Designing a minibinder for a Helicobacter MnmC-like methyltransferase domain-containing protein

The target, an MnmC-like methyltransferase domain-containing protein from Helicobacter or possibly one domain of it, has this sequence: MDKKLLSKDGSYTYFSHLFGECYHSLKDGAYNETLHKYIYPPFYFCDFQNKPLRILDLCFGLGYNSSLAAKAYHDYPNSVCIIAPEIDRGVLEKISTLNCNFTKEQLHILAQEKPLWLAEQICLQVPFGDALEIIPGLERFDIIYLDAFSLKSTPQFWNKEFFALLYAILEERGIMMSYSTHAKIYENARESGFRVYKYKNHFCRKSSIFTKAISLTSPNLLEIF

The starting minibinder has 87 residues: SDNEEELKEALEAMKEFLKSLIEPDKLPKKAKISFAEVLMKSNLEKVKELNPELAKEVEKILNEFMKTGSEEVLKELYKKVEDYLNQ

This is the structural model for those sequences.
Amino acid sequence: MDKKLLSKDGSYTYFSHLFGECYHSLKDGAYNETLHKYIYPPFYFCDFQNKPLRILDLCFGLGYNSSLAAKAYHDYPNSVCIIAPEIDRGVLEKISTLNCNFTKEQLHILAQEKPLWLAEQICLQVPFGDALEIIPGLERFDIIYLDAFSLKSTPQFWNKEFFALLYAILEERGIMMSYSTHAKIYENARESGFRVYKYKNHFCRKSSIFTKAISLTSPNLLEIF
Amino acid sequence: SDNEEELKEALEAMKEFLKSLIEPDKLPKKAKISFAEVLMKSNLEKVKELNPELAKEVEKILNEFMKTGSEEVLKELYKKVEDYLNQ
Repeated sequence: MDKKLLSKDGSYTYFSHLFGECYHSLKDGAYNETLHKYIYPPFYFCDFQNKPLRILDLCFGLGYNSSLAAKAYHDYPNSVCIIAPEIDRGVLEKISTLNCNFTKEQLHILAQEKPLWLAEQICLQVPFGDALEIIPGLERFDIIYLDAFSLKSTPQFWNKEFFALLYAILEERGIMMSYSTHAKIYENARESGFRVYKYKNHFCRKSSIFTKAISLTSPNLLEIF
Repeated sequence: SDNEEELKEALEAMKEFLKSLIEPDKLPKKAKISFAEVLMKSNLEKVKELNPELAKEVEKILNEFMKTGSEEVLKELYKKVEDYLNQ
């Protein structure tokens, strides 16, 4: 049975025996990682001009990305659709035990694979299954959270073929974020056509940002050629 | 000393969260309010157990931030936590 762990920022996580890793860094904490690596960068670097937004959360996990994204976009003046594939239905019970991110009633809706409305214009869907089988059938996304387990544990989500798929489904003016700064991942992303940036902030460890045609400029970004 | 160290850890986590809400100027006000509520909950409960008087002071300022979304109130909350840690 996976064990509940308390991280430094007061958030809870689990060690996944299926993947041999924690869902989130105990050192950085789930809230810090989610906010600084995933939620905040689109607010810093993008202007979606109030168009309908589509967000891909790879993958649902313990629900931190999707839950905090819904809060961040609560006042967004157009629709927000969050799609968060997840292979392990067991995460719903883990989230229930954490007693955070979602209520038991909300988790019940997600277990039925029904759309969950987190605000009048914000919808979350958690399709259960292999992300590699789910993603090709989906429309393009403005924002992608690439938060799969590590290259070591889930190499299929970090290879060139997967980056080519992500490239195809990211909108031309879209943005993708990931915690990983591994050189091989950068190589695979660049070979697929992404512009690649190492992103630094003073709240947590460095992370990565990927774009297609849009060039980003910031003292906190280093483009990797 | 264990209680003092636990209190310090909770306050350091709260300080870090508050700084992360103050620094982004493009984050919507209602998002900051919602994040403050979520992010402070666990650590504030710990502070209530270990120093109830400090917890009341922190809660008062947090509640004012949640009503107003005022950046000045958010900075006041940060300073309150920081001052305690530096004494």

The site combines a largely helical stretch of the target, including Y31, L35, Y40, F43, Y44, L68, K71 and A72, with loop residues such as D9 and F203. Helix 1 of the binder lies against target D9 and F203, and the following loop crosses target Y40, F43 and Y44. Helix 2 meets target Y31, L35, L68, K71 and A72.

All structures and binding outcomes here are computed rather than measured. Each design adds a mutation to the running best, initially the starting sequence, and only improvements are carried forward.

Problem: What's the verdict on E16->K?

Solution: Favourable: predicted binding improves. In helix 1, the glutamate only grazes target F203, whereas lysine rests against it and hydrogen-bonds to its backbone. A long, flexible side chain seems well suited to reaching this target loop. This design becomes the running best.

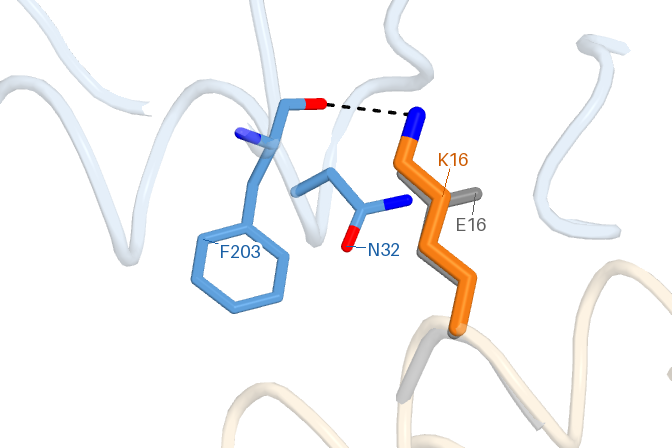
E16->K beside target N32 and F203, with the old side chain in gray, the new one in orange and target residues in blue. Here and below, any dashes link polar atoms that lie close in one sampled model; the discussion ignores those that don't recur across predictions.

Problem: Which direction does binding move with S20->L?

Solution: Sharply downward, by prediction. Binder S20, in helix 1, touches target F203 and makes a backbone hydrogen bond to target Y40. With leucine, the binder cannot be placed reliably, so there are no new contacts to inspect. The position plausibly lacks room for a bulky nonpolar group.

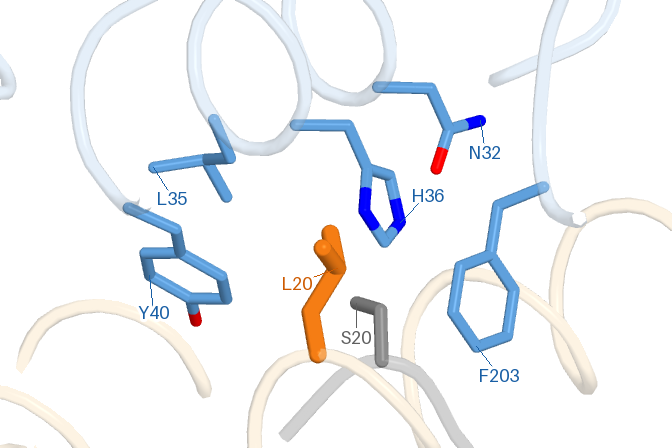
S20->L with target N32, L35, H36, Y40 and F203.

Problem: Could K16->Y boost the binder's affinity for the target?

Solution: No, it is predicted to reduce binding. Tyrosine keeps the hydrogen bond to the target F203 backbone, adds one to the D28 backbone and touches target K8, D9 and N32, but gives up lysine's packing against F203. Elsewhere, binder S20 gains hydrogen bonds to target N32 and H36, while binder E23, L39 and S42 lose their respective contacts with target H202, Y31 and G10. The ring may win its contacts by shifting the rest of the binder.

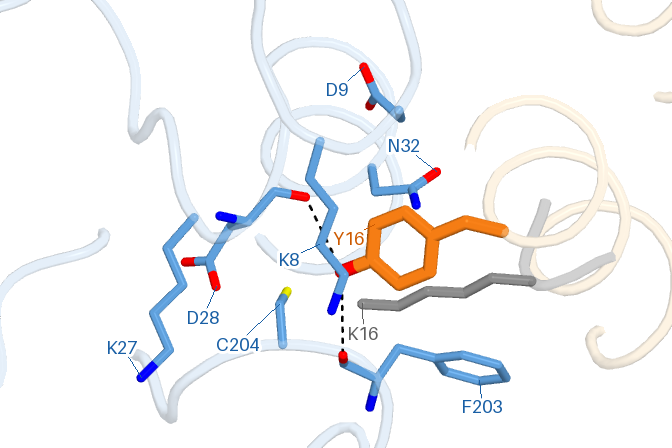
K16->Y with target K8, D9, D28, N32 and F203.

Problem: Should we worry about what L39->A does to binding?

Solution: Yes, binding is predicted to worsen greatly. Leucine in helix 2 lies against target Y31 and L35, while alanine reaches only Y31. Binder K16, S20 and E23 also lose their hydrogen bonds to the target, suggesting that so small a side chain here unsettles helix 1 as well.

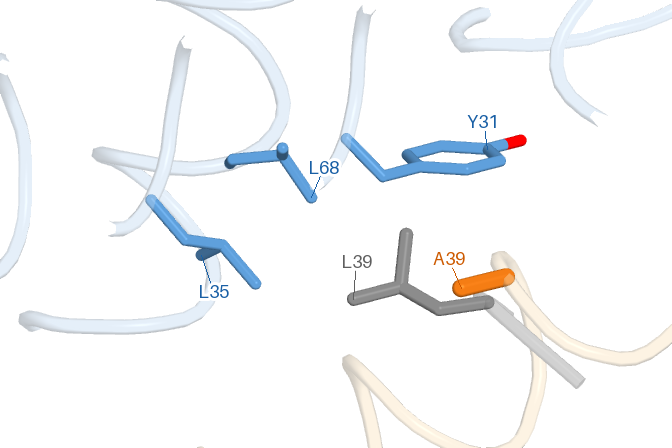
L39->A with target Y31, L35 and L68.

Problem: Does P28->A cost us anything in binding?

Solution: No real cost; predicted binding holds. This loop position trades proline's contact with target F43 for alanine's with target D75. Binder K16 picks up target N32, and binder E23 loses its hydrogen bond to target H202. The proline ring appears dispensable, but without a gain the running best keeps it.

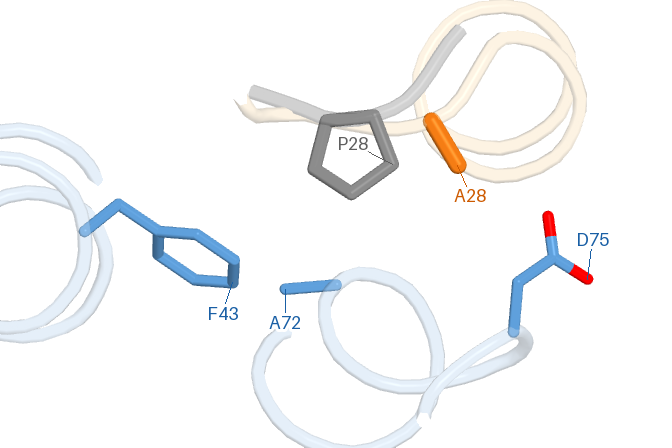
P28->A with target F43, A72 and D75.

Problem: What's the verdict on V38->L?

Solution: Unfavourable, with weaker predicted binding. Valine in helix 2 sits against target Y31 and K71. Leucine keeps both and also reaches target L68, so the contacts do not explain the decline. Touching more of the target need not mean fitting it better.

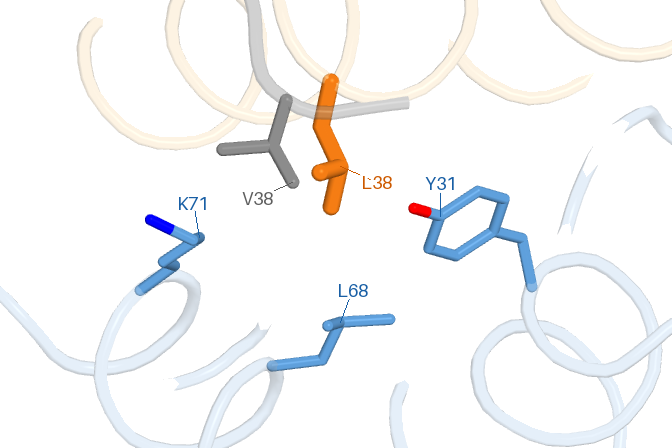
V38->L with target Y31, L68 and K71.

Problem: Which way does binding move with A31->I?

Solution: Predicted binding falls steeply. Binder A31, in helix 2, meets target A72, and isoleucine leaves no trustworthy model of the complex. Facing alanines let helices approach closely, so a larger, branched side chain probably holds them apart.

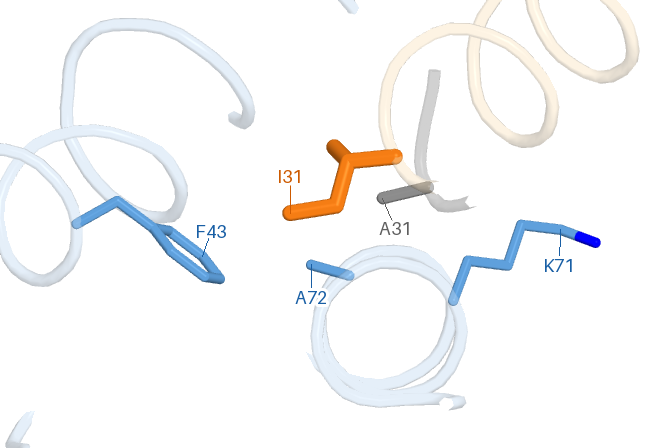
A31->I with target F43, K71 and A72.

Problem: Could S34->T strengthen the binder's hold on the target?

Solution: No, it is expected to weaken it. Serine and threonine both lean on target K71 from helix 2, and binder F17 gains a contact with target N32. Nothing there accounts for the loss, though threonine's branching near the backbone can be awkward in a helix.

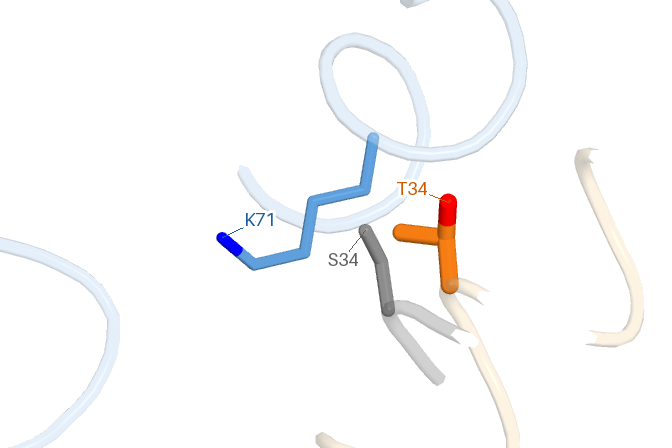
S34->T with target K71.

Problem: Is K16->V any cause for concern?

Solution: Yes, modelled binding is far worse. Valine makes no lasting contact with the target, giving up lysine's packing and hydrogen bond at target F203. Binder S20 gains a hydrogen bond to target H36 but leaves F203, while binder L39 and S42 lose target Y31 and G10, respectively. Valine is probably too short to reach the target loop.

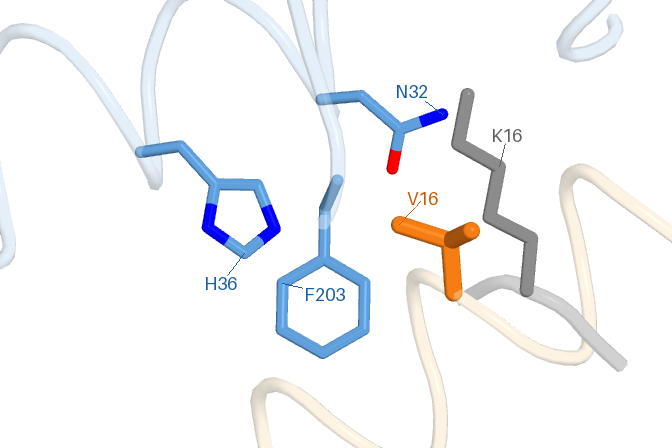
K16->V with target N32, H36 and F203.

Problem: Does A13->K cost us any binding?

Solution: Yes, predicted binding drops. Alanine in helix 1 rests on target D9. Lysine touches target K8 instead, and binder N43 loses its hydrogen bond to the target D9 backbone. No salt bridge to the aspartate appears, and the longer side chain may disturb a close fit while bringing like charges together.

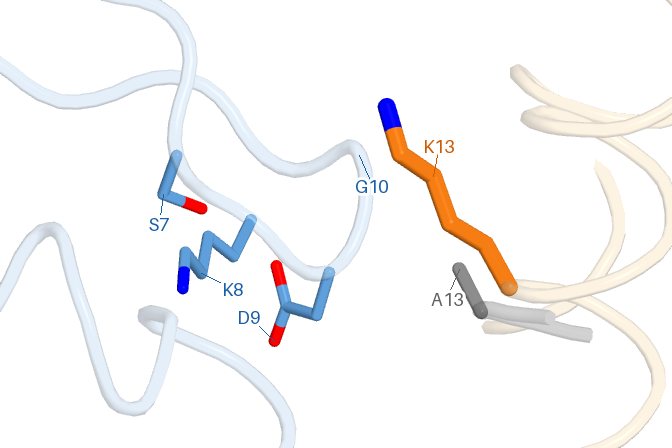
A13->K with target S7, K8, D9 and G10.

Problem: What's the verdict on L21->W?

Solution: Neutral. Computed binding is about the same. Leucine in helix 1 only brushes target Y40, while tryptophan, with its ring NH, hydrogen-bonds to it. Binder K16 and K26 gain contacts with target N32 and Y44, but binder S20 and P24 lose theirs with target Y40. Gains and losses seem to cancel, and the mutation is not kept.

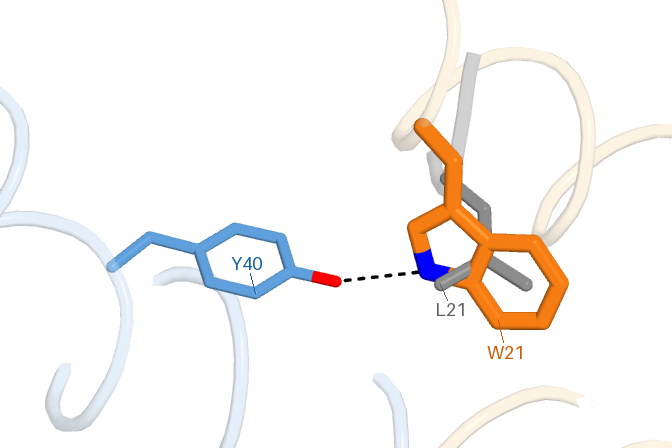
L21->W with target Y40.

Problem: Which direction does binding move with P24->Q?

Solution: Upward, by prediction. Glutamine preserves this loop position's packing against target Y40 and Y44 and adds a hydrogen bond to Y44, which proline's side chain cannot make. Binder K26 settles against target F43 and Y44, and binder S20 exchanges its backbone hydrogen bond to target Y40 for a hydrogen bond to target H36. Tyrosines offer both a ring and a hydroxyl, which may explain why glutamine suits them. The running best now carries E16->K + P24->Q.

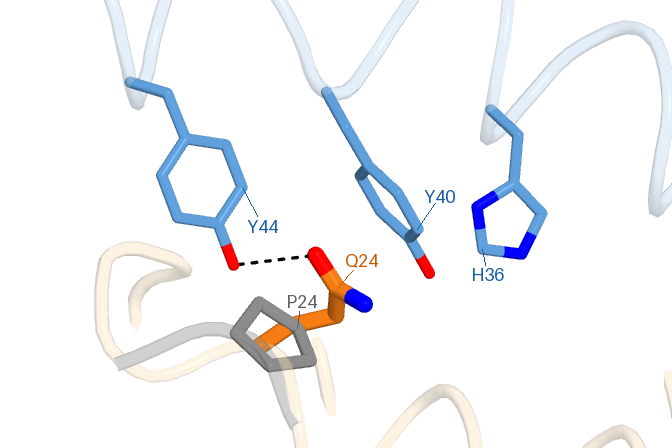
P24->Q with target H36, Y40 and Y44.

Problem: Could A31->K boost affinity for the target?

Solution: No, it is predicted to reduce binding severely. Where alanine fits against target A72, lysine yields no dependable bound arrangement. A flexible, charged side chain fares much as nonpolar isoleucine does, which points to size as the likely obstacle.

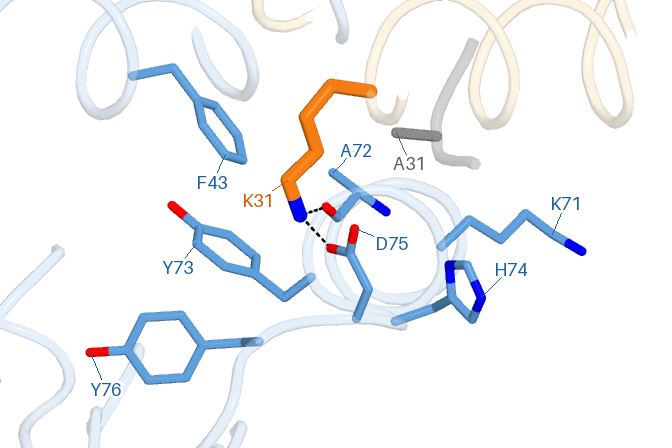
A31->K with target F43 and K71 through Y76.

Problem: Should we worry about the effect of F17->N?

Solution: No, it leaves predicted binding about where it is. Binder F17, in helix 1, touches target D9 and Y31 in the starting design but has no consistent partner in the running best. Asparagine merely skims target D9 and N32, while binder D25 gains hydrogen bonds to target Y44. The phenylalanine ring seems to contribute little by now, and the running best is unchanged.

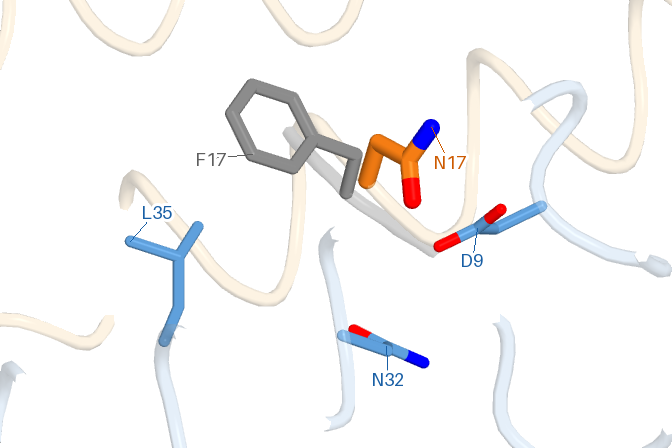
F17->N with target D9, N32 and L35.

Problem: Does K16->M cost us anything?

Solution: No cost to speak of; modelled binding holds. Methionine loses the hydrogen bond to the target F203 backbone but still lies against that residue and also touches target N32. Taken with glutamate, tyrosine and valine, this suggests that a slender side chain packing against F203 matters more than the hydrogen bond or a positive charge. The running best retains lysine.

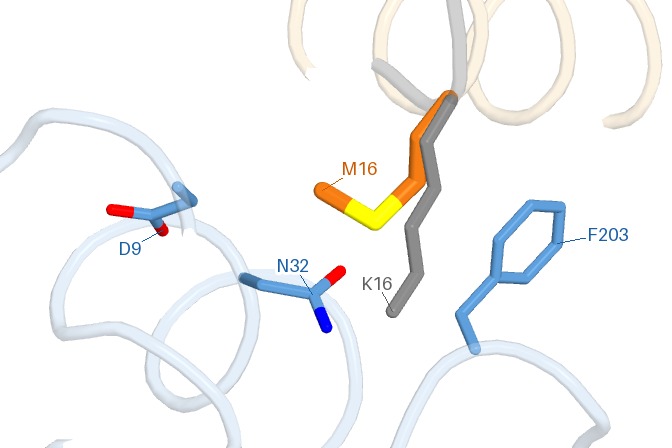
K16->M with target D9, N32 and F203.

Problem: What's the verdict on L39->T?

Solution: Favourable: binding is predicted to improve. Threonine keeps leucine's contact with target Y31 and lets go of target L35, while binder D25 gains a backbone hydrogen bond to target Y44. Alanine also loses L35 yet fares far worse, so the direct contacts do not explain the difference. Threonine may retain enough bulk to support helix 2, although alanine is tested only without P24->Q. L39->T joins the running best.

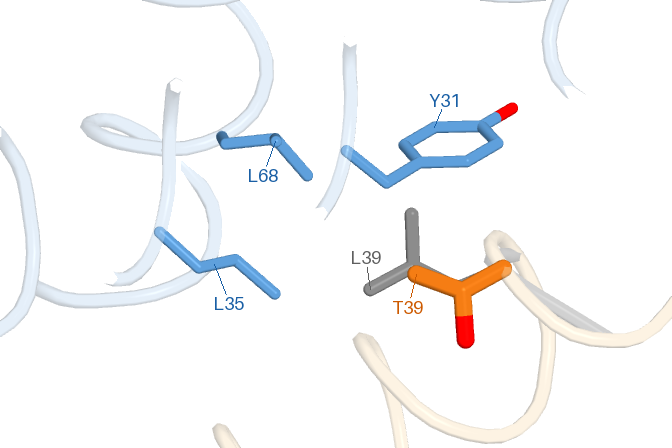
L39->T with target Y31, L35 and L68.

Problem: Which way does binding move with F35->W?

Solution: Far downward, by prediction. From helix 2, binder F35 nestles among target L35, I39, Y40, L68, K71 and A72. With tryptophan, no convincing complex emerges. This mostly hydrophobic pocket probably fits a phenyl ring too snugly to accept the larger indole.

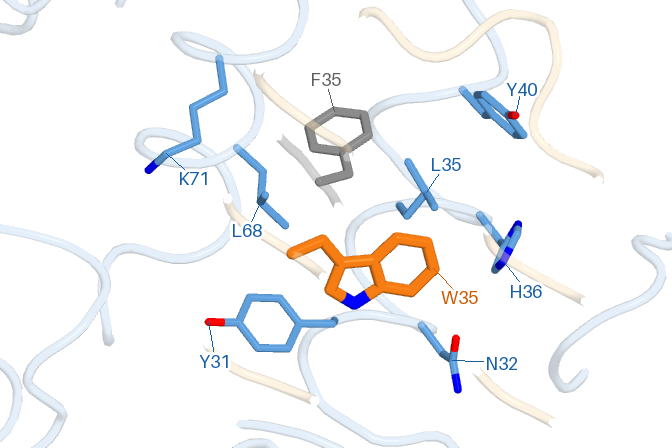
F35->W with target Y31, L35, H36, Y40, L68 and K71.

The best design overall carries E16->K + P24->Q + L39->T. It is predicted to bind far better than the start, and its interface is modelled with confidence.

Its sequence is: SDNEEELKEALEAMKKFLKSLIEQDKLPKKAKISFAEVTMKSNLEKVKELNPELAKEVEKILNEFMKTGSEEVLKELYKKVEDYLNQ

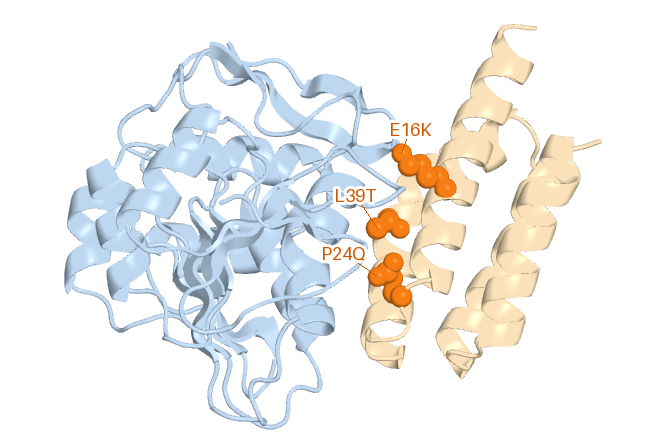
The final complex, with the target in pale blue, the binder in pale orange and the side chains from E16->K + P24->Q + L39->T as orange spheres.

What does this target want from a binder? Along binder helix 2, the predictions favour a close fit: phenylalanine at 35 in the hydrophobic pocket, alanine at 31 against target A72, and serine at 34 and valine at 38 beside target K71. At binder position 39, threonine against target Y31 does better than leucine.

Along binder helix 1, they favour a long, flexible lysine or methionine at 16 to reach target F203, with small residues on either side: alanine at 13 against target D9 and serine at 20 bonding to target H36. In the binder loop, they favour glutamine at 24, which packs against target Y40 and hydrogen-bonds to target Y44. Binder positions 17, 21 and 28 tolerate the substitutions tried.

The predictions argue against added bulk at binder positions 20, 31 and 35 above all, and also at 13, 34 and 38. They likewise disfavour alanine at 39 and valine, tyrosine or glutamate at 16.